Mutating a nanobody against an HPt domain-containing protein

The target was an HPt domain-containing protein, or possibly one domain of it: MSNLEHVRVLSQDEPVRLDPDRLQELYKQLGEAGAEDVVCRAMEELAVRLSHTERLFRQHKLVEMRKAARSLTGIADQIGMNDLSRVAGDVTRCIDARDAVALAATLSRLLRIGERSLTAIWDMQDVPV

The starting design was this nanobody: EVQLVESGGGLVQPGGSLTLSCAASGSTFSDYSFAWYRQAPGKKRELVAGIFGNGSTIYMDSVKGRFTISRDNAKNSVYLQMNSLRAEDTAVYYCAARIPSSIRFDYWGQGTLVTVSS

A model of the two together, with the target as the first chain:
Amino acid sequence: MSNLEHVRVLSQDEPVRLDPDRLQELYKQLGEAGAEDVVCRAMEELAVRLSHTERLFRQHKLVEMRKAARSLTGIADQIGMNDLSRVAGDVTRCIDARDAVALAATLSRLLRIGERSLTAIWDMQDVPV
Amino acid sequence: EVQLVESGGGLVQPGGSLTLSCAASGSTFSDYSFAWYRQAPGKKRELVAGIFGNGSTIYMDSVKGRFTISRDNAKNSVYLQMNSLRAEDTAVYYCAARIPSSIRFDYWGQGTLVTVSS
Repeated sequence: MSNLEHVRVLSQDEPVRLDPDRLQELYKQLGEAGAEDVVCRAMEELAVRLSHTERLFRQHKLVEMRKAARSLTGIADQIGMNDLSRVAGDVTRCIDARDAVALAATLSRLLRIGERSLTAIWDMQDVPV
Repeated sequence: EVQLVESGGGLVQPGGSLTLSCAASGSTFSDYSFAWYRQAPGKKRELVAGIFGNGSTIYMDSVKGRFTISRDNAKNSVYLQMNSLRAEDTAVYYCAARIPSSIRFDYWGQGTLVTVSS
């Protein structure tokens, strides 16, 4: 696997904390092409589900929103986006606590962290090492 | 294989608007993800916005709310609507494309210059 430089760049420039051990595990299990496919598909799915979570909040569909937030934790964990997974879990907890003020604030943080996580991976693709 | 040609760059005043276009030629446009990158003089190239094959979008913080990326699969084109332009948006803007299974952008246009100046 010829991607230690990619892992090092991600670790060193982190506005987003990707878990390098999880990414290394994916590369070991799937090879470079397989791991890249998993990461790209997860990024695409995260983008869809982040938008969906916001829409469900605006529609006051909190049961469905909780399910969408739970799915975000699973996808984020798959590719080592630990900060995103944590905030998605916080959304679930805010819904369970019926804390509408905290929920709105936590959703805003979820969307911001989600956007940063996705753009950070894209922004690093052509950075020289 | 895909070829990308940007157009729509030019001189615009601060607070103005501009639309960049990226025409893609070749097959399988609807499968590709696209991005706009920009490079200002003396700076490294940076992501501006991206759009997945499924239409989902991402934006850098510095342009979110001001710029909108879109795609038209029928016209094989990607657009960047730029509003509320600032001097720091001055750069050469590049369109880039990649296949869904790769994190690398293998296809790049030649760039179009945007200058925001009084």

All structures and outcomes here were computed with a structural model, so they are plausible but have not been measured. Residues are numbered sequentially along each chain, not by an antibody scheme.

The nanobody sat against a mostly helical surface. Its A35, L47, F52, I58, R98 and F105 gathered around target W122, whose backbone formed a hydrogen bond with binder Y37. CDR2 also covered target M43, E44, A47, L118 and T119, while CDR3 reached target E36, D37, C40 and Q125. Salt bridges joined binder D61 to target R116, binder K64 to target E115, and binder R104 to target E32. Each mutant was built on and compared with the best design so far, called the template.

1. I58T, in CDR2, sharply reduced predicted binding. The isoleucine had rested against target L118, T119 and W122. Threonine kept the W122 contact and hydrogen-bonded to T119 and the backbone of target E115, but lost L118. Binder R98 and S101 also lost their contacts. The new hydrogen bonds apparently could not make up for the missing nonpolar packing.

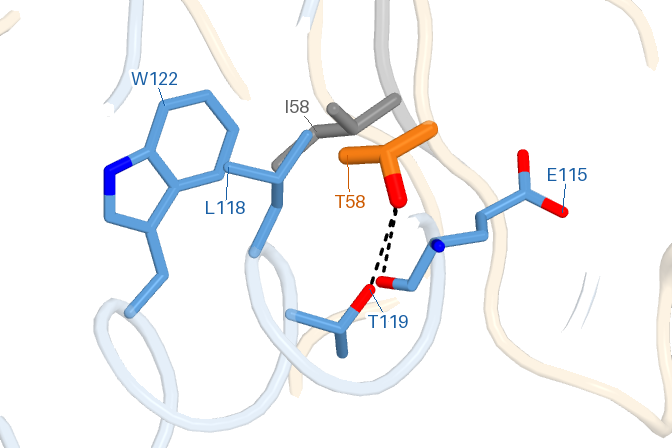
I58T beside target E115, L118, T119 and W122, with the old side chain in gray, the new one in orange and target residues in blue. In every panel, a dashed line is a polar contact in that particular model; the text counts only contacts that most of the models share.

2. With Y59E, also in CDR2, predicted affinity fell steeply. The tyrosine's backbone had hydrogen-bonded to target E115, whereas the glutamate hardly reached that residue, and binder K64 stopped packing against it. Repulsion between the two acidic side chains is a plausible cause, as is the loss of the aromatic ring.

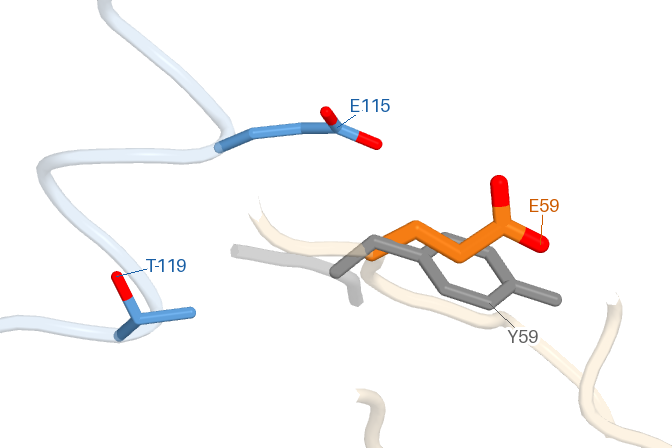
Y59E with target E115 and T119.

3. S101R, in CDR3, left predicted binding about the same and was not kept. Arginine retained the serine's contact with target D37 and added a salt bridge to it, but also came close to the positive target R41, so attraction and repulsion may have cancelled. Elsewhere, binder R104 gained a salt bridge to target E36, and binder F105 lost its packing against target Q125.

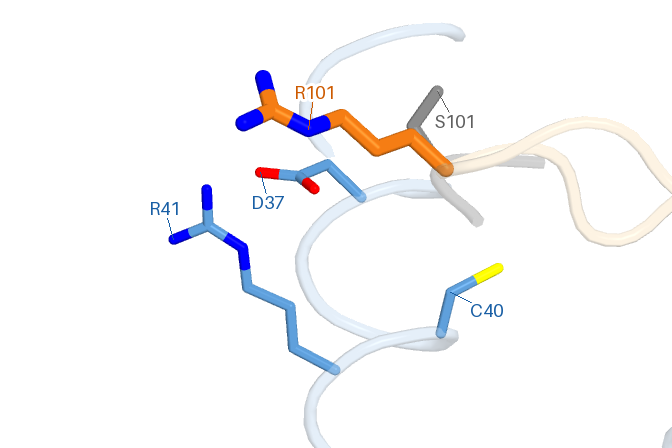
S101R near target D37, C40 and R41.

4. G53Y/S101Y/R104K made the modelled interface deteriorate badly. In CDR2, Y53 leaned on target E44, which glycine had only brushed. In CDR3, Y101 lay against target R41 in place of D37, and K104 lacked the arginine's salt bridge to target E32. The lost bridge or the added bulk could have been responsible, but the effects could not be separated.

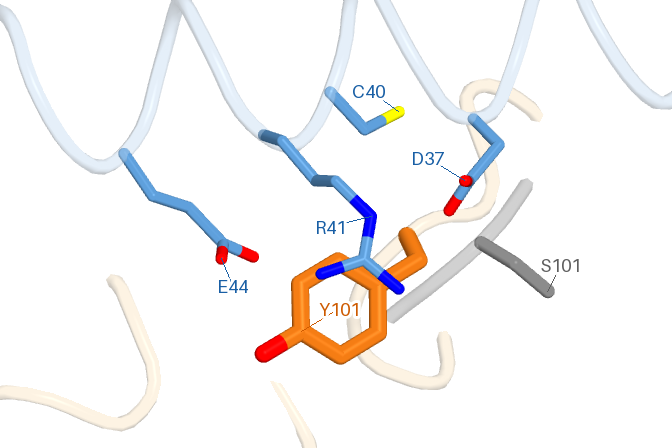
S101Y among target D37, C40, R41 and E44.

5. I51A, in CDR2, raised predicted affinity, and this mutant became the template. Both isoleucine and alanine made only glancing contact with target W122, and the one change elsewhere was that binder S101 left target D37. The contacts do not explain the gain.

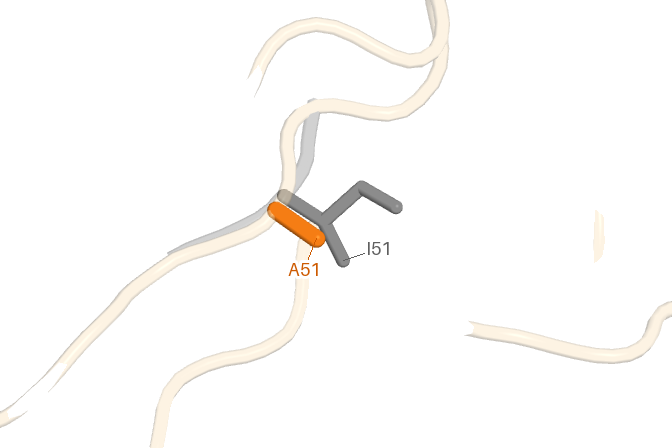
I51A, with no target residue near enough to be drawn.

6. After S102R, in CDR3, predicted affinity held roughly steady, and the template kept its serine. That serine had only skimmed target E36 and C40, while arginine formed a salt bridge with E36. Binder A35, however, lost contact with target W122. Salt bridges often yield little overall, since both charges must shed water to pair up.

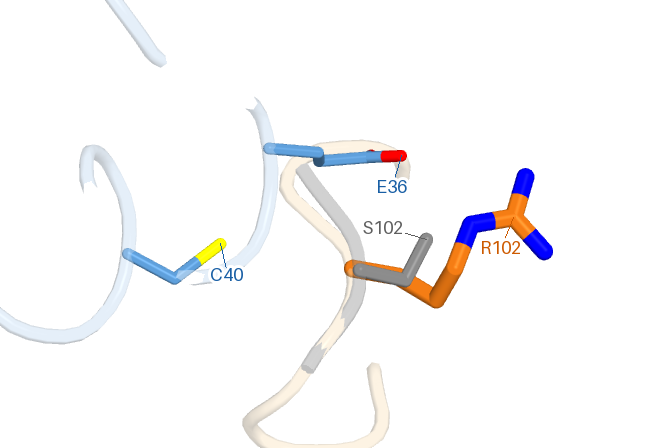
S102R next to target E36 and C40.

7. N54P/Y59W/R98L greatly reduced predicted binding. In the template, N54 of CDR2 had hydrogen-bonded to the backbone of target E44, the Y59 backbone had bonded to target E115, and R98 of CDR3 had lain against target W122. The mutant could not be placed reliably on the target, leaving its contacts unknown. Proline may have strained CDR2, but any of the mutations could have contributed.

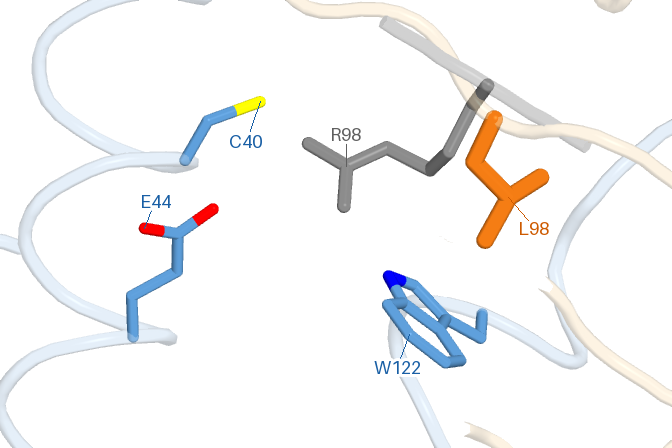
R98L laid onto the template's pose, with target C40, E44 and W122.

8. The CDR3 mutation I103S caused a large fall in predicted affinity. Isoleucine had covered target E36, V39 and C40. Serine kept the backbone hydrogen bond to target Q125 and both touched and hydrogen-bonded to E36, but no longer reached V39 or C40. As at binder position 58, a small polar group seemed a poor substitute for hydrocarbon bulk.

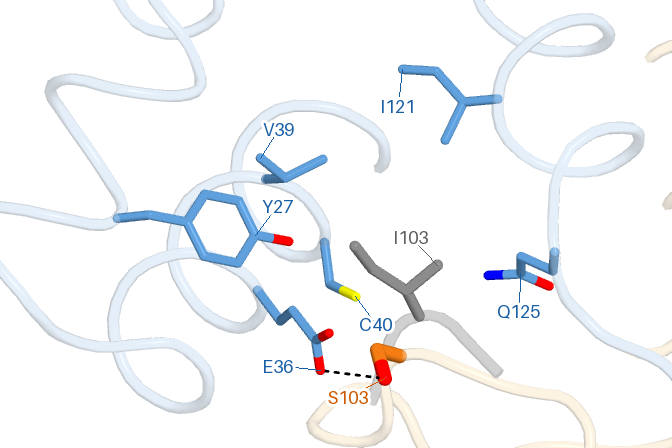
I103S with target residues including E36, V39, C40 and Q125.

9. With Y59D, the modelled interface deteriorated. Aspartate preserved the backbone hydrogen bond to target E115 but put a negative charge beside it, and binder K64 again lost its packing there. Both acids had now fared worse than tyrosine, suggesting that this position is a poor place for negative charge even when the backbone bond survives.

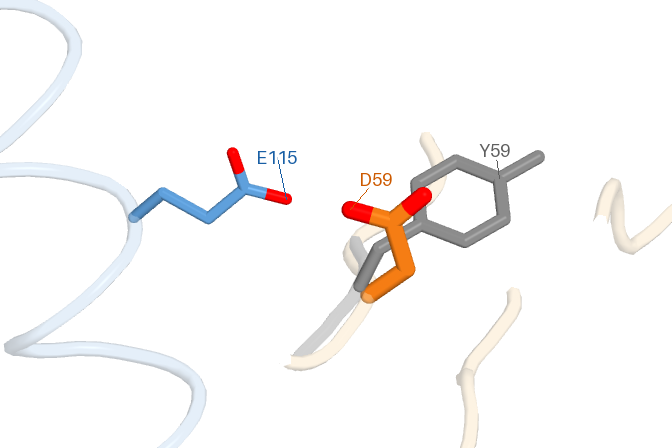
Y59D beside target E115.

10. F52T, in CDR2, sent predicted affinity far below the template's. The phenylalanine ring had spanned target M43, E44 and A47 on one helix and W122 on another. With threonine, no dependable binding position emerged. Because this mutation came alone, it points to the ring as an anchor, probably bridging a gap too wide for a short side chain.

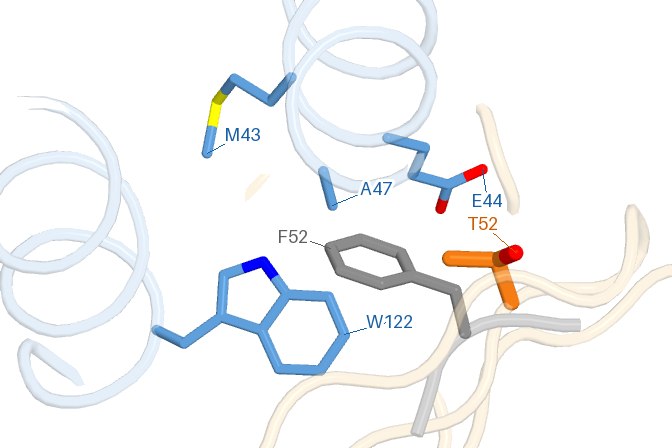
F52T facing target M43, E44, A47 and W122.

11. P100L, in CDR3, reduced predicted binding. Neither proline nor leucine did more than graze target C40 and E44. Binder S101 and S102 picked up contacts with target D37 and E36, respectively, while binder M60 lost one with target T119. These shifts offer no clear explanation, although proline's rigidity may have helped shape the loop.

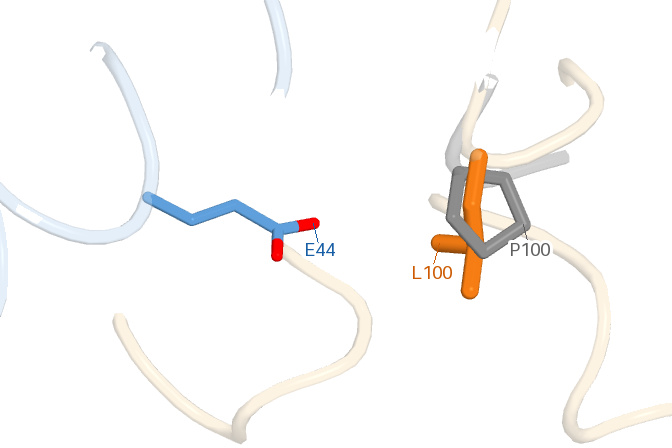
P100L near target E44.

12. With G53L/R98K/I103L, the modelled interface improved, and all three mutations joined I51A in the template. L53 lightly touched target E44, where glycine had made no consistent contact. K98 stayed against target W122, and L103 kept the isoleucine's contacts with target E36, V39 and C40 and its backbone bond to Q125. Binder N54 gained a hydrogen bond to the target E44 side chain, and binder D61 settled against target R116. The conservative CDR3 swaps apparently preserved the fit, but no single mutation can be credited with the gain.

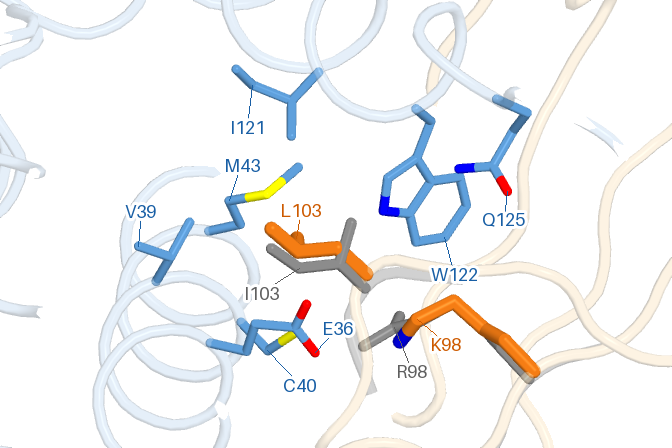
I103L and R98K with target residues including E36, V39, C40, W122 and Q125.

13. F52E/L53K/N54Y, all in CDR2, drastically lowered predicted affinity. The template's F52 had contacted target M43, E44, A47, L118 and W122, its L53 had brushed E44, and its N54 had bonded to E44 and touched target V48. The mutant gave no trustworthy complex. A charge in the ring's largely nonpolar site was a likely problem, though the neighboring mutations may have added to it.

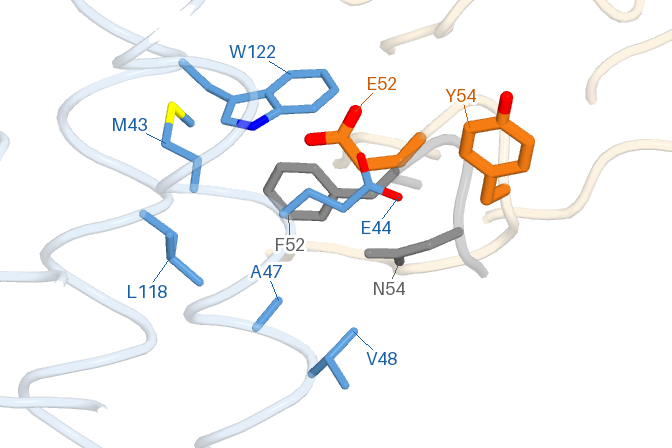
F52E and N54Y with target M43, E44, A47, V48, L118 and W122.

14. S102T made essentially no difference to predicted binding and was not carried forward. Like serine, threonine stayed at the fringe of target E36 and C40, while binder framework residue R45 gained a contact with target D126. Taken with S102R, this suggested a tolerant position that contributed little.

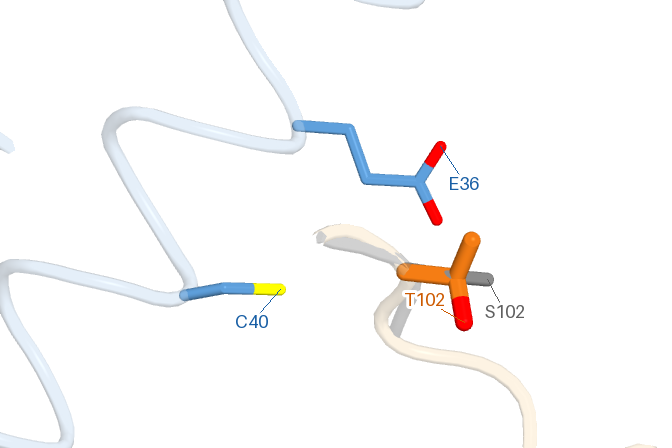
S102T alongside target E36 and C40.

15. Under I58H, the modelled interface deteriorated severely. The isoleucine had been nestled against target E115, L118, T119 and W122, and with histidine the nanobody's placement became uncertain. Histidine is flatter and more polar, so this result and I58T both suggested a site suited to an aliphatic side chain.

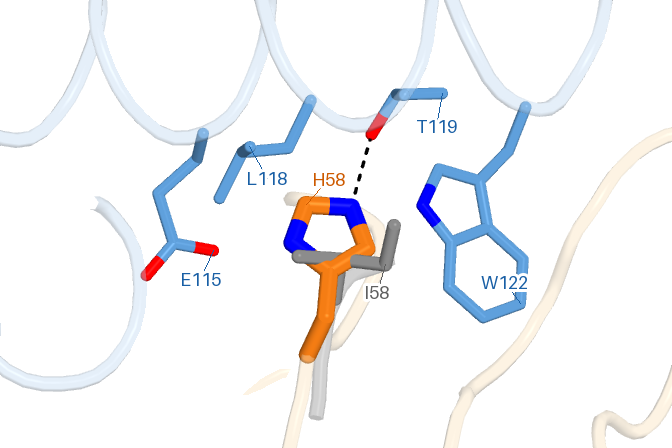
I58H among target E115, L118, T119 and W122.

16. A51I/L53G/K98P lowered predicted affinity. The first two mutations restored starting residues that had little or no contact with the target, and proline gave up the lysine's packing against target W122. Binder N54 lost its bond to the target E44 side chain, and binder Y37 and F105 lost packing and a backbone bond, respectively, with target Q125. New hydrogen bonds from binder S101 and S102 did not compensate. Proline may have distorted CDR3, but undoing I51A could also have mattered.

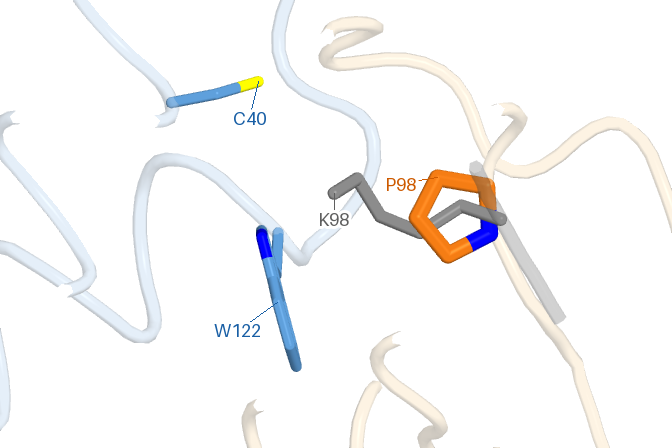
K98P with target C40 and W122.

17. With F34P, in CDR1, predicted binding was reduced. Phenylalanine had made only marginal contact with target W122, and proline had no regular contact at all. Binder S33 also came away from W122, and binder N54 lost its bond to the target E44 side chain. The effect was probably indirect, since this position usually supports the nanobody's core and proline disrupts backbone hydrogen bonding.

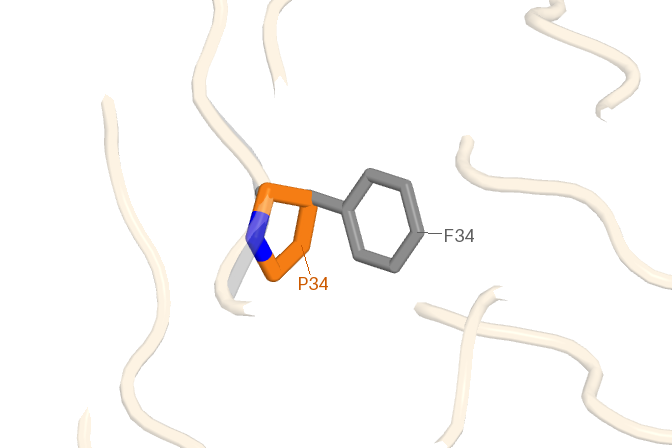
F34P, with no target residue close enough to show.

18. F52L/S56L/F105Y produced a steep drop in predicted affinity. In the template, F52 had bridged the target helices, S56 had touched target A47, and F105 had lain against target W122 and Q125. The mutant's position on the target was too uncertain to read contacts from. Losing the F52 ring would fit the earlier results, but neither S56L nor F105Y was tested alone.

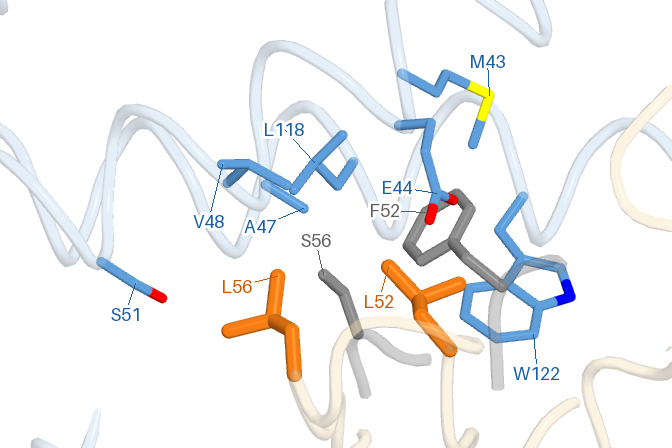
F52L and S56L with target residues including M43, E44, A47, L118 and W122.

The best design was mutant 12, which carried I51A/G53L/R98K/I103L relative to the start. Its interface was modelled with confidence, and its predicted binding was much improved over the starting design's.

Its sequence was: EVQLVESGGGLVQPGGSLTLSCAASGSTFSDYSFAWYRQAPGKKRELVAGAFLNGSTIYMDSVKGRFTISRDNAKNSVYLQMNSLRAEDTAVYYCAAKIPSSLRFDYWGQGTLVTVSS

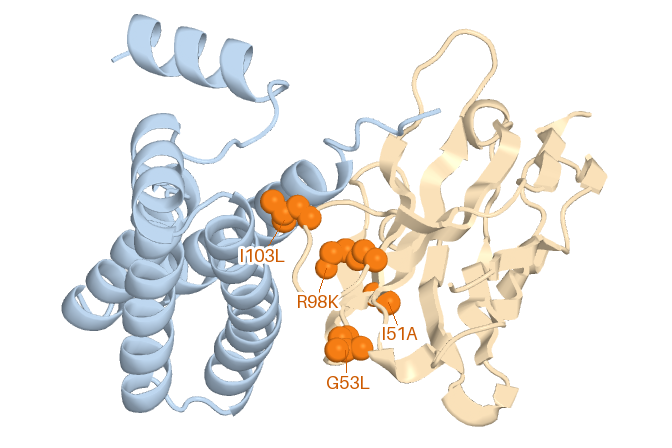
The final complex, with the target in pale blue, the binder in pale orange and the side chains that differ from the start as orange spheres.

For this target, the predictions favor a binder that surrounds W122 and covers the nonpolar surface nearby. The clearest requirements on the binder are an aromatic ring at 52, reaching from target M43 and A47 to W122, isoleucine at 58 against target L118 and T119, and leucine or isoleucine at 103 over target V39 and C40. Binder S33, A35, Y37, L47, F105 and a long lysine or arginine at 98 complete the enclosure of W122, though their individual contributions were not isolated.

Around that core, the favored design keeps hydrogen bonds from binder N54 to target E44, from the Y59 backbone to target E115, and from the CDR3 backbone to target Q125. It also pairs binder D61 with target R116 and binder K64 with target E115. Alanine is preferred to isoleucine at binder position 51, for reasons the contacts do not reveal, while leucine at 53 was favored only as part of a group.

The predictions argue against polar replacements at binder positions 52, 58 and 103, acids at 59, proline at 34 and leucine in place of P100. Prolines at 54 and 98 are suspect too, though they appeared only in combinations. Extra salt bridges from 101 or 102 brought no clear predicted benefit, so preserving the nonpolar fit comes first.